Designing a minibinder for plant translation initiation factor 5A

The target is eukaryotic translation initiation factor 5A from flowering plants (Mesangiospermae).

Target sequence: MSDEEHHFESKADAGASKTYPQQAGTIRKNGYIVIKNRPCKVVEVSTSKTGKHGHAKCHFVAIDIFNAKKLEDIVPSSHNCDVPHVTRTDYQLIDISEDGFVSLLTENGNTKDDLRLPTDETLLAQIKDGFAEGKDLVVTVMSAMGEEQICALKDIGPK

Starting binder sequence: GLSEEYLEELFEDEKDSTPEELFEFFKMVLRTIYVSYPEEEQPQLIRKAFELYMETMKAIIEKEKEEKKEKKNQ

Structure prediction before any mutation:
């Protein structure tokens, strides 16, 4: 393993690497884009015509992946957009505290306990009920641009 | 994001558009401002976009007239 070049790529800094450039014309519906410094999922892309010699412009309609607000942007198709690194990580739910924080088990055997229960009422209820019933729960945590949120209950253990 | 300077750049590129294409682009700009910008910023951006739209439309119409004139005289 070429550890000399690998050691200087700091995993923490790579996890803090927030975006990468991608040409606007290549971004499709269900892709991701940064608008007004927010990580967004694209729900619509339309391209304007620019006459015989002009450059097409992309009009993006997107939803902030954390707060669900609609955002729009206009970018010439040949220009770069910032695209967030969006990761989803599954964790086993170990505990729910009385103040609404969760304890999650990482693959390394460490405990992650800095997240709150989600605010979506359906997801919240599913997690609380499954935990109270003693089920083995796996939650999915979405991470982008320095924010994290439980976004899904992926597996409710043996039913 | 949309600044007055960026709007100038976007509309400059639209001088090759038809009047219909420019109008559709202008509507798109207005919607983007309304959806994505704080209320206190919107009036300035809308005013700038409207000024640029009128200037660009005038330029398109004048360019079409000159092109017809040159074509006819050849």
């Amino acid at each position: 393993m070429s550890d000399e070049e690998h050691h200087f790529e700091s995993k923490a800094d790579a996890g803090a690497s927030k975006t990468y450039p991608q040409q606007a014309g290549t971004i499709r519906k269900n892709g991701y884009i940064v608008i007004k410094n927010r990580p967004c999922k694209v729900v619509e892309v339309s391209t304007s015509k620019t006459g015989k010699h002009g450059h097409a412009k992309c009009h993006f309609v997107a939803i902030d992946i954390f707060n669900a607000k609609k955002l729009e942007d206009i970018v010439p198709s040949s220009h770069n957009c910032d695209v967030p690194h969006v990761t989803r990580t599954d964790y086993q739910l170990i505990d729910i505290s009385e103040d609404g924080f969760v304890s999650l088990l990482t693959e390394n055997g460490n405990t992650k306990d800095d997240l709150r229960l989600p605010t979506d009422e359906t997801l919240l209820a599913q997690i609380k009920d499954g935990f109270a019933e003693g089920k083995d729960l796996v939650v999915t945590v979405m991470s982008a641009m320095g924010e994290e949120q439980i976004c899904a209950l992926k597996d409710i253990g043996p039913k | 994001g949309l600044s007055e300077e960026y709007l100038e750049e976007l509309f400059e590129d639209e001088k090759d558009s038809t009047p219909e294409e420019l109008f559709e682009f202008f509507k798109m700009v207005l919607r983007t401002i309304y959806v994505s910008y704080p209320e206190e910023e919107q009036p300035q951006l809308i005013r700038k976009a409207f000024e640029l739209y009128m200037e660009t439309m005038k330029a398109i119409i004048e360019k079409e007239k000159e092109e017809k004139k040159e074509k006819k005289n050849q």

All structures and binding effects described here were computed rather than measured, and they may be mistaken.

The first mutant changed binder Glu14 to Arg and Glu41 to Arg. Glu14 in helix 1 had formed a salt bridge with target Lys57, while Glu41 in helix 3 only grazed target Lys36. The mutant scored far below the starting design, which remained the running best. No reliable binding mode emerged, perhaps because both substitutions put positive charge near a target lysine.

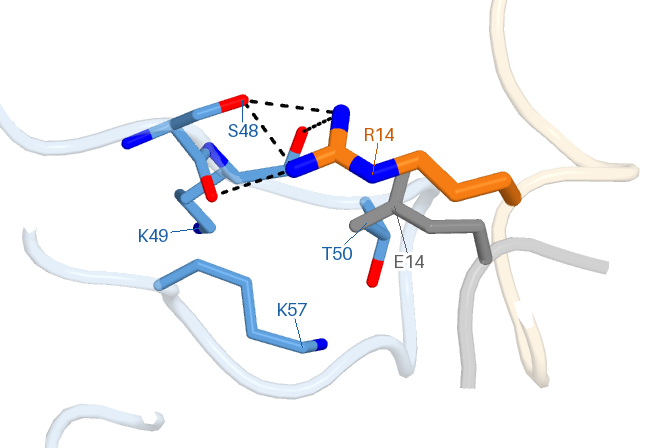
Glu14 to Arg near target Thr50 and Lys57, with the old side chain gray, the new one orange and target residues blue. Dashes in these pictures mark polar contacts in a single prediction; the text counts only contacts that most of the models share.

Next came Ser17 to Lys, Arg31 to Ile and Ser36 to Asp. Loop residue Ser17 had brushed target Thr50. In helix 2, Arg31 had paired with target Glu72, and Ser36 had hydrogen-bonded to that residue's backbone and to target Lys36. The combination was predicted to destabilize the complex severely. The binder could not be placed with certainty, so no contacts explained the result.

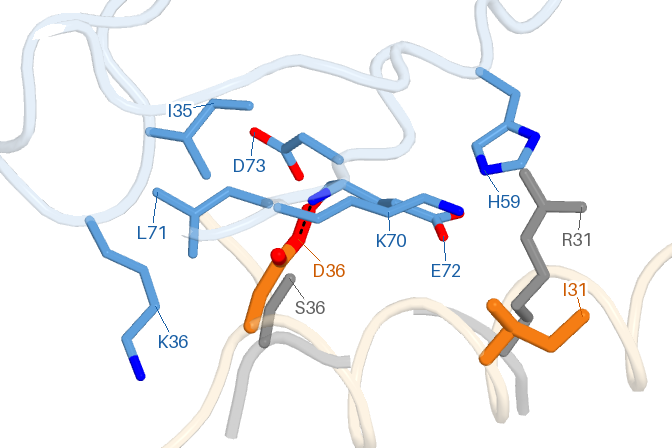
Ser36 to Asp and Arg31 to Ile, with target Lys36, Leu71 and Glu72.

Glu21 to Asn and Arg31 to Leu altered a helix 2 residue loosely adjoining target Lys49 through Gly51, along with the partner of target Glu72. This mutant underperformed in silico. Asn21 retained only a faint contact with target Lys49, and Leu31 hardly reached target Glu72. A new backbone hydrogen bond between binder Asp16 and target Lys52 apparently did not compensate.

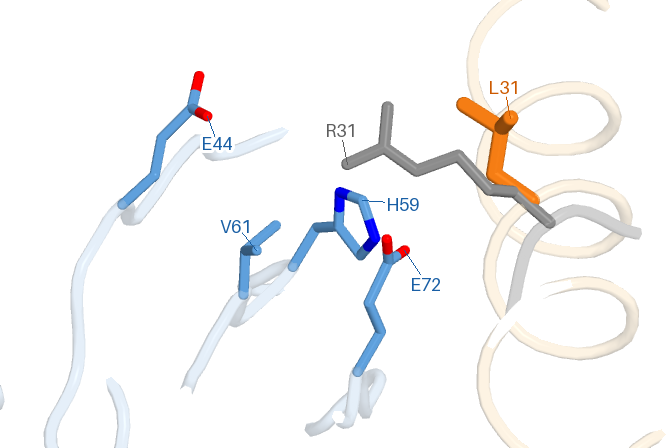
Arg31 to Leu, with target His59, Val61 and Glu72.

Another mutant combined Leu10 to Trp with Val29 to Ser. Leu10 in helix 1 had rested against target Lys57 and Pro76, and Val29 in helix 2 against target Ile74. The modelled interface deteriorated. Trp10 reached target Ile74 and made hydrogen bonds but left target Pro76, Ser29 nearly lost target Ile74, and binder Asp13 lost its salt bridge to target Lys57. Poorer nonpolar packing was a plausible cause.

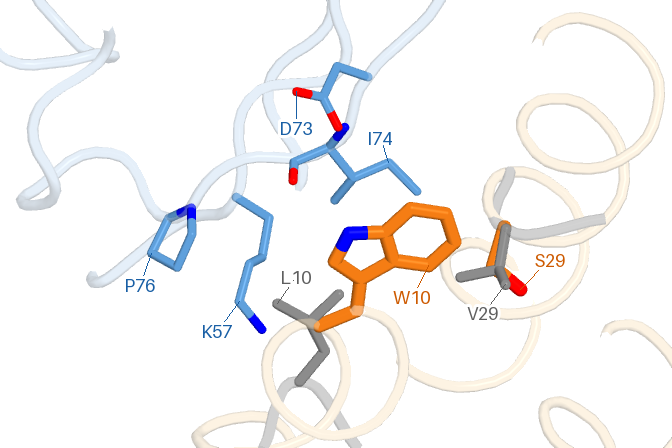
Leu10 to Trp and Val29 to Ser, with target Lys57, Ile74 and Pro76.

Tyr6 to Arg was tested with Met28 to Thr. Tyr6 in helix 1 had skimmed target Ile74, Val75, Pro76 and His79, while Met28 in helix 2 lay against target His59 and Ile74. The modelled interface improved, and this mutant became the running best. Arg6 settled against target Pro76, and Thr28 kept both of methionine's contacts. Binder Gly1 and Glu9 gained hydrogen bonds to target Asp73 and His79, respectively, although binder Asp13 lost its salt bridge. Closer engagement of helix 1 may have helped, but neither substitution was tested alone.

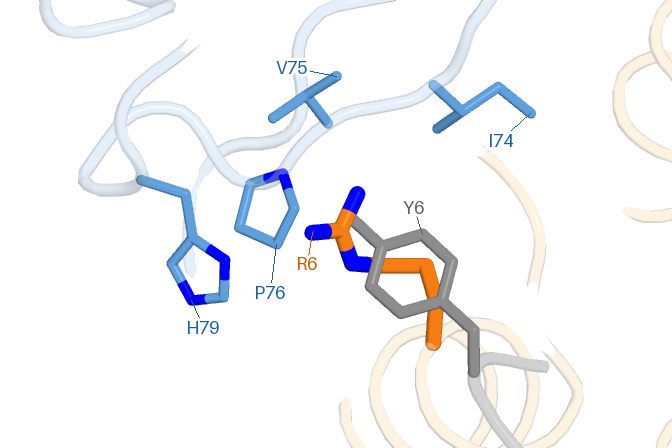
Tyr6 to Arg, with target Ile74, Pro76 and His79.

On that background, Glu9 to Ile and Leu10 to Ile replaced a hydrogen-bond partner of target His79 and the side chain now touching target Lys57, Ile74 and Pro76. The mutant scored level with the running best and was not adopted. Ile9 leaned on target His79, and Ile10 preserved all three contacts, suggesting that a similar hydrophobe could stand in for leucine.

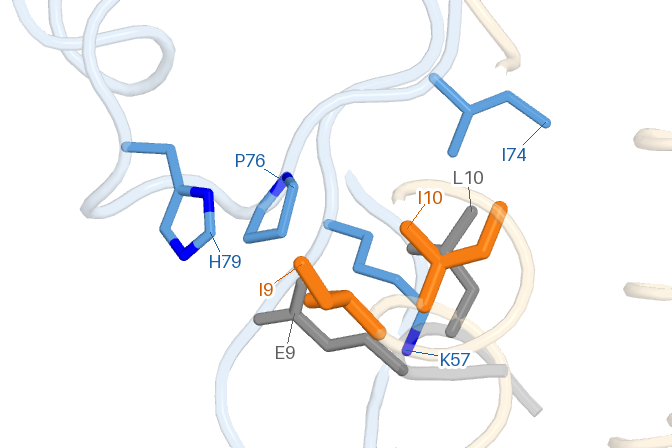
Leu10 to Ile and Glu9 to Ile, with target Lys57, Ile74, Pro76 and His79.

Two loop substitutions followed, Ser17 to Ala and Tyr37 to Glu. The serine had lightly touched target Thr50, and the tyrosine had lain against target Lys36. The pair was predicted to stabilize the complex and was carried forward as the running best. Ala17 nestled against target Thr50, while Glu37 kept the contact with target Lys36 and added a salt bridge. Binder Arg6 shifted from target Pro76 to pair with target Asp73, and binder Asp13 regained target Lys57. Better charge matching probably contributed.

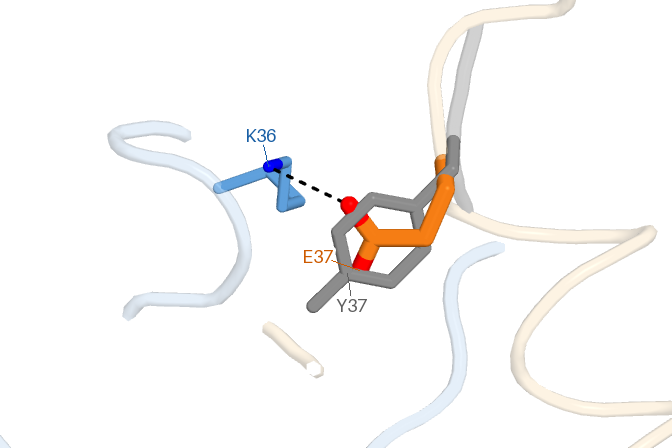
Tyr37 to Glu beside target Lys36.

The next mutant carried Leu10 to Ser, Arg31 to Trp and Pro38 to Phe. Leu10 had covered target Lys57, Ile74 and Pro76, Arg31 had bridged to target Glu72, and loop residue Pro38 had grazed target Lys36. It scored far below the running best. Trp31 hydrogen-bonded to target Glu72 and Phe38 met target Lys36, but Ser10 kept only a trace of contact with target Lys57. Serine was probably too small to fill leucine's place.

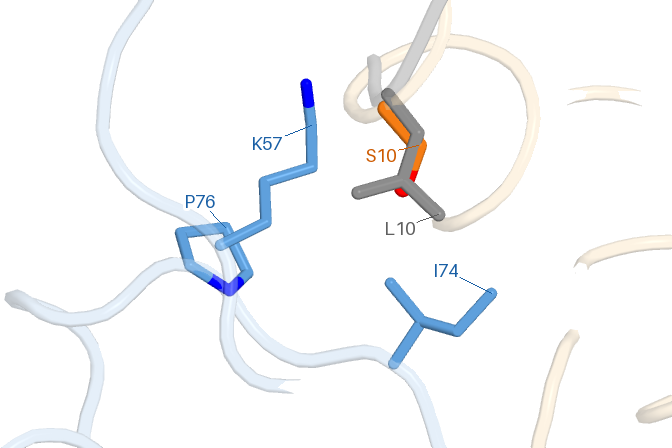
Leu10 to Ser, with target Lys57, Ile74 and Pro76.

Glu14 to Ala, Glu21 to Phe and Glu37 to Phe removed three acids. Glu14 had bonded to target Thr50 and Lys57, Glu21 had contacted target Thr50 and the Gly51 backbone, and Glu37 had paired with target Lys36. The modelled interface deteriorated. Ala14 scarcely met target Thr50, Phe21 had no lasting partner, and Phe37 touched target Lys36 without a salt bridge. Nonpolar groups seemed poorly suited to these polar, lysine-rich surroundings.

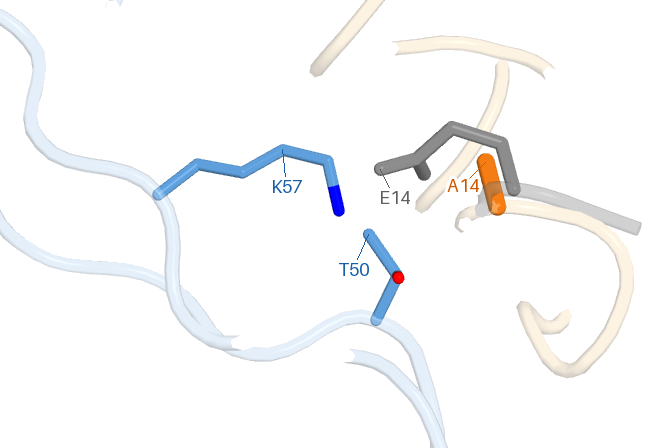
Glu14 to Ala, with target Thr50 and Lys57.

Arg31 to Lys and Ser36 to Tyr changed the residues bonded to the side chain and backbone of target Glu72. The mutant underperformed badly in silico, yielding no dependable arrangement of the two proteins. Tyrosine may have been too bulky so near the target strand, though the lysine's effect could not be separated.

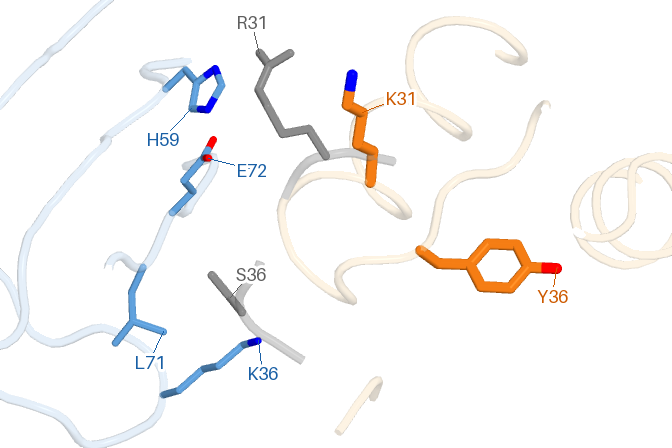
Arg31 to Lys and Ser36 to Tyr, with target Lys36, Leu71 and Glu72.

In helix 1, Leu10 to Gln accompanied Asp13 to Ser. Leu10 had sat among target Lys57, Ile74 and Pro76, and Asp13 had engaged target His55 and Lys57. These substitutions were predicted to destabilize the complex. Gln10 hydrogen-bonded to target Lys57 and Ile74 but gave up target Pro76, while Ser13 kept just a hydrogen bond to target Lys57. The new bonds apparently could not replace the lost packing and charge pair.

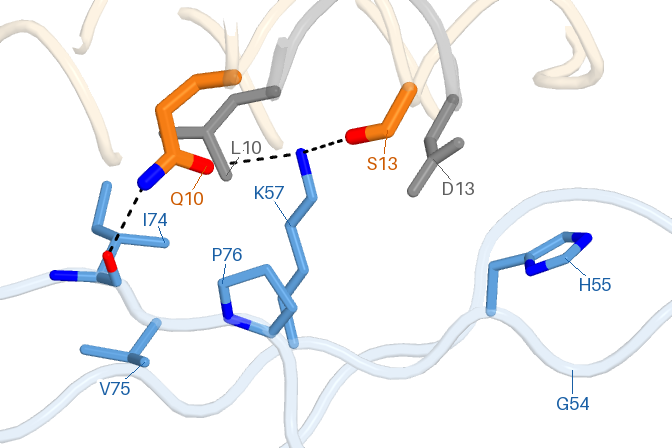
Leu10 to Gln and Asp13 to Ser, with target His55, Lys57, Ile74 and Pro76.

Leu10 to Glu was then paired with Pro38 to Met, altering the same three-way leucine contact and a marginal one with target Lys36. The modelled interface deteriorated sharply. Glu10 formed a salt bridge with target Lys57 but lost target Ile74, and Met38 found no stable contact. Placing a charge in a largely nonpolar patch may have cost more than the bridge returned.

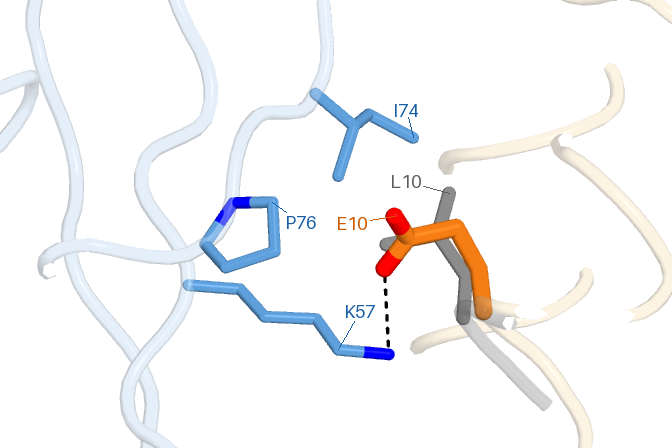
Leu10 to Glu, with target Lys57, Ile74 and Pro76.

Arg31 to Asn and Glu37 to Trp replaced the salt-bridge partners of target Glu72 and Lys36. This mutant scored well below the running best, by a large margin. Asn31 offered target Glu72 a hydrogen bond and Trp37 lay against target Lys36, while binder Arg6 lost its bridge to target Asp73. As with Phe37, an aromatic ring seemed a poor exchange for the acid, although other changes came with both.

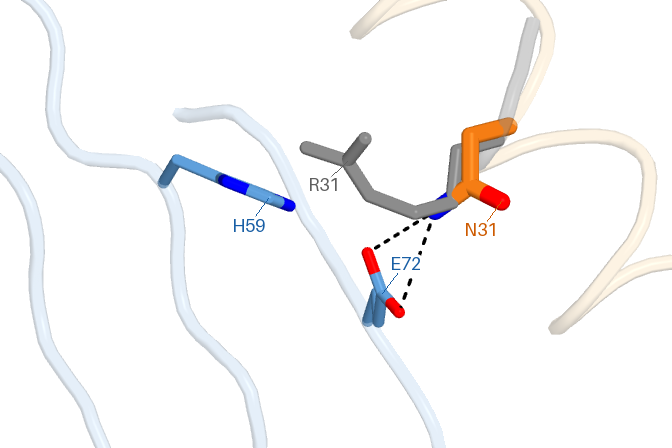
Arg31 to Asn, with target His59 and Glu72.

A further mutant combined Asp16 to Asn, Thr28 to Glu and Val35 to Glu. Loop residue Asp16 had contacted target Gly51 and His53. In helix 2, Thr28 had touched target His59 and Ile74, and Val35 had spanned target Lys70 through Glu72. A large destabilization of the complex was predicted. Asn16 held its partners only loosely, Glu28 bonded to target His59 but left target Ile74, and Glu35 approached target Glu72. Lost packing compounded by repulsion was a likely explanation.

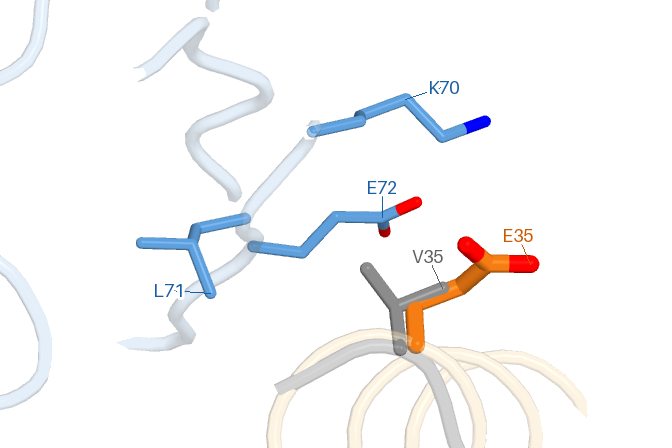
Val35 to Glu, with target Lys70, Leu71 and Glu72.

Leu2 to Ile and Leu10 to Arg involved a near-terminal residue that brushed target Asp73 and Ile74, and the leucine against target Lys57, Ile74 and Pro76. The mutant greatly underperformed in silico. Ile2 stayed peripheral. Arg10 reached target Pro76 and the Ile74 backbone but no longer touched target Lys57, whose positive charge may have repelled it.

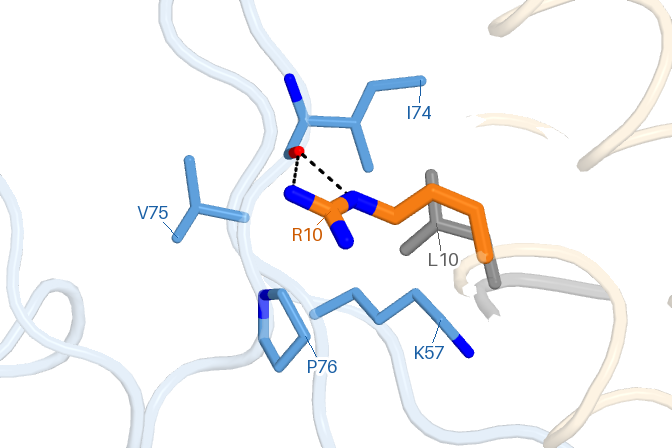
Leu10 to Arg, with target Lys57, Ile74 and Pro76.

In helix 2, Glu21 to Tyr and Phe25 to Asp replaced a contact with target Thr50 and Gly51 and a ring lying against target Lys57. The modelled interface deteriorated greatly. Tyr21 kept target Thr50 but lost the hydrogen bond to target Gly51, and Asp25 merely skirted target Ser48 and Thr50. Binder Asp13 also lost its bridge to target Lys57, so the ring may have helped hold that lysine in position.

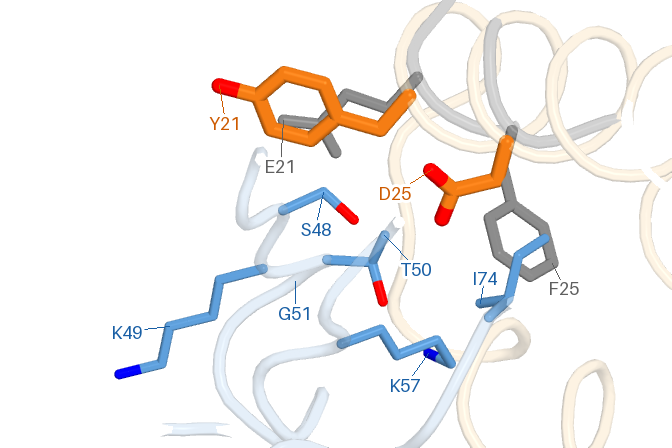
Glu21 to Tyr and Phe25 to Asp, with target Thr50, Gly51 and Lys57.

Glu9 to Tyr and Leu10 to Tyr changed a residue that now lacked a consistent target partner and its neighbor against target Lys57, Ile74 and Pro76. The modelled interface was essentially as good as before, and the running best stood. Tyr9 met target His79, while Tyr10 kept all three contacts and hydrogen-bonded to the target Ile74 backbone. Like isoleucine, tyrosine covered the whole patch, which probably explained why it was tolerated.

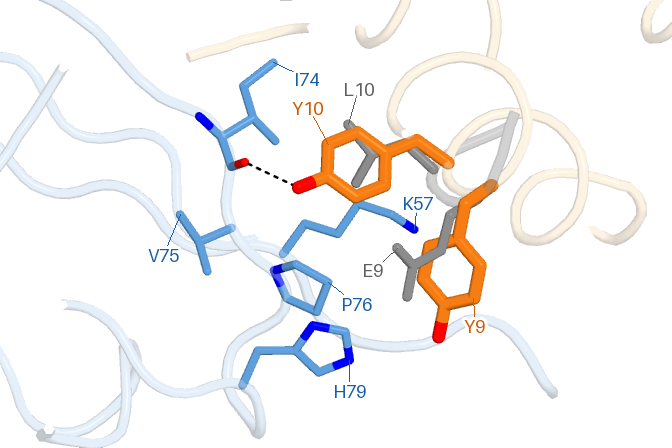
Leu10 to Tyr and Glu9 to Tyr, with target Lys57, Ile74, Pro76 and His79.

Arg31 to Glu, Thr32 to Val and Ser36 to Thr all lay in helix 2. Arg31 had paired with target Glu72, Thr32 had rested along target Glu72 through Ile74, and Ser36 had bonded to the target Glu72 backbone. The mutant outperformed the running best in silico and replaced it. Val32 kept the same contacts with a nonpolar side chain, Thr36 retained the hydrogen bond while adding contacts with target Lys36 and Leu71, and binder Phe25 regained target Ile74. Snugger packing may have outweighed the like charges of Glu31 and target Glu72. The Arg31 salt bridge was thus dispensable here, which cautioned against blaming earlier declines on its loss.

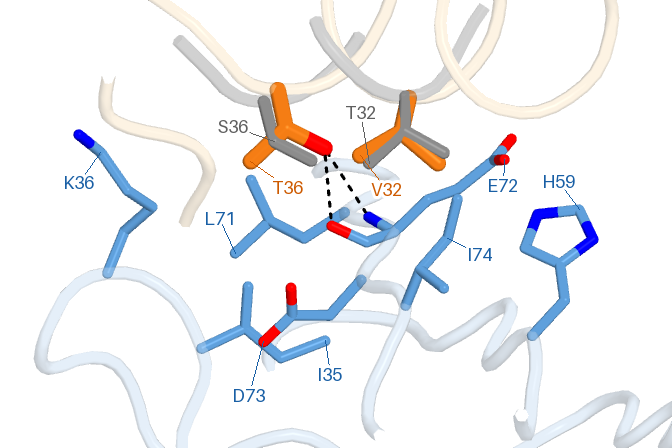
Thr32 to Val and Ser36 to Thr, with target Lys36, Leu71, Glu72 and Ile74.

This mutant was the best design overall, scoring far above the start with a confidently predicted interface. It carried Tyr6 to Arg, Ser17 to Ala, Met28 to Thr, Arg31 to Glu, Thr32 to Val, Ser36 to Thr and Tyr37 to Glu.

Final binder sequence: GLSEERLEELFEDEKDATPEELFEFFKTVLEVIYVTEPEEEQPQLIRKAFELYMETMKAIIEKEKEEKKEKKNQ

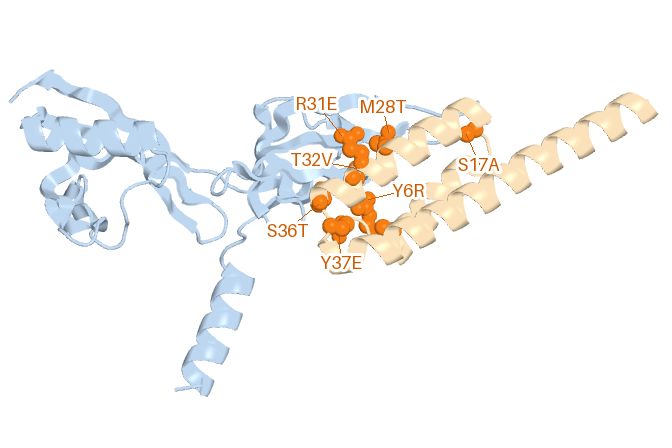
The final complex, with the target pale blue, the binder pale orange and side chains that differ from the start as orange spheres.

For this target, the predictions favored a largely nonpolar core around target Ile74 and along its strand, supplied by binder Leu10, Phe25, Thr28, Val29, Val32 and Val35. Binder position 10 did best with Leu, Ile or Tyr, each covering target Lys57, Ile74 and Pro76 together. Position 36 suited a small hydroxyl side chain bonded to the target Glu72 backbone, and alanine at 17 fitted against target Thr50.

Around that core, the predictions favored acids at binder positions 13 and 14 for target Lys57, at 37 for target Lys36, and at 16 and 21 for the target loop from Thr50 to His53, with arginine at 6 for target Asp73. They disfavored mutants that stripped those acids, put Asp or Tyr at 36, or placed charged or small polar groups at 10, 25, 29 or 35, even when new bonds appeared. Because substitutions always came in groups, these preferences remained inferences about individual positions.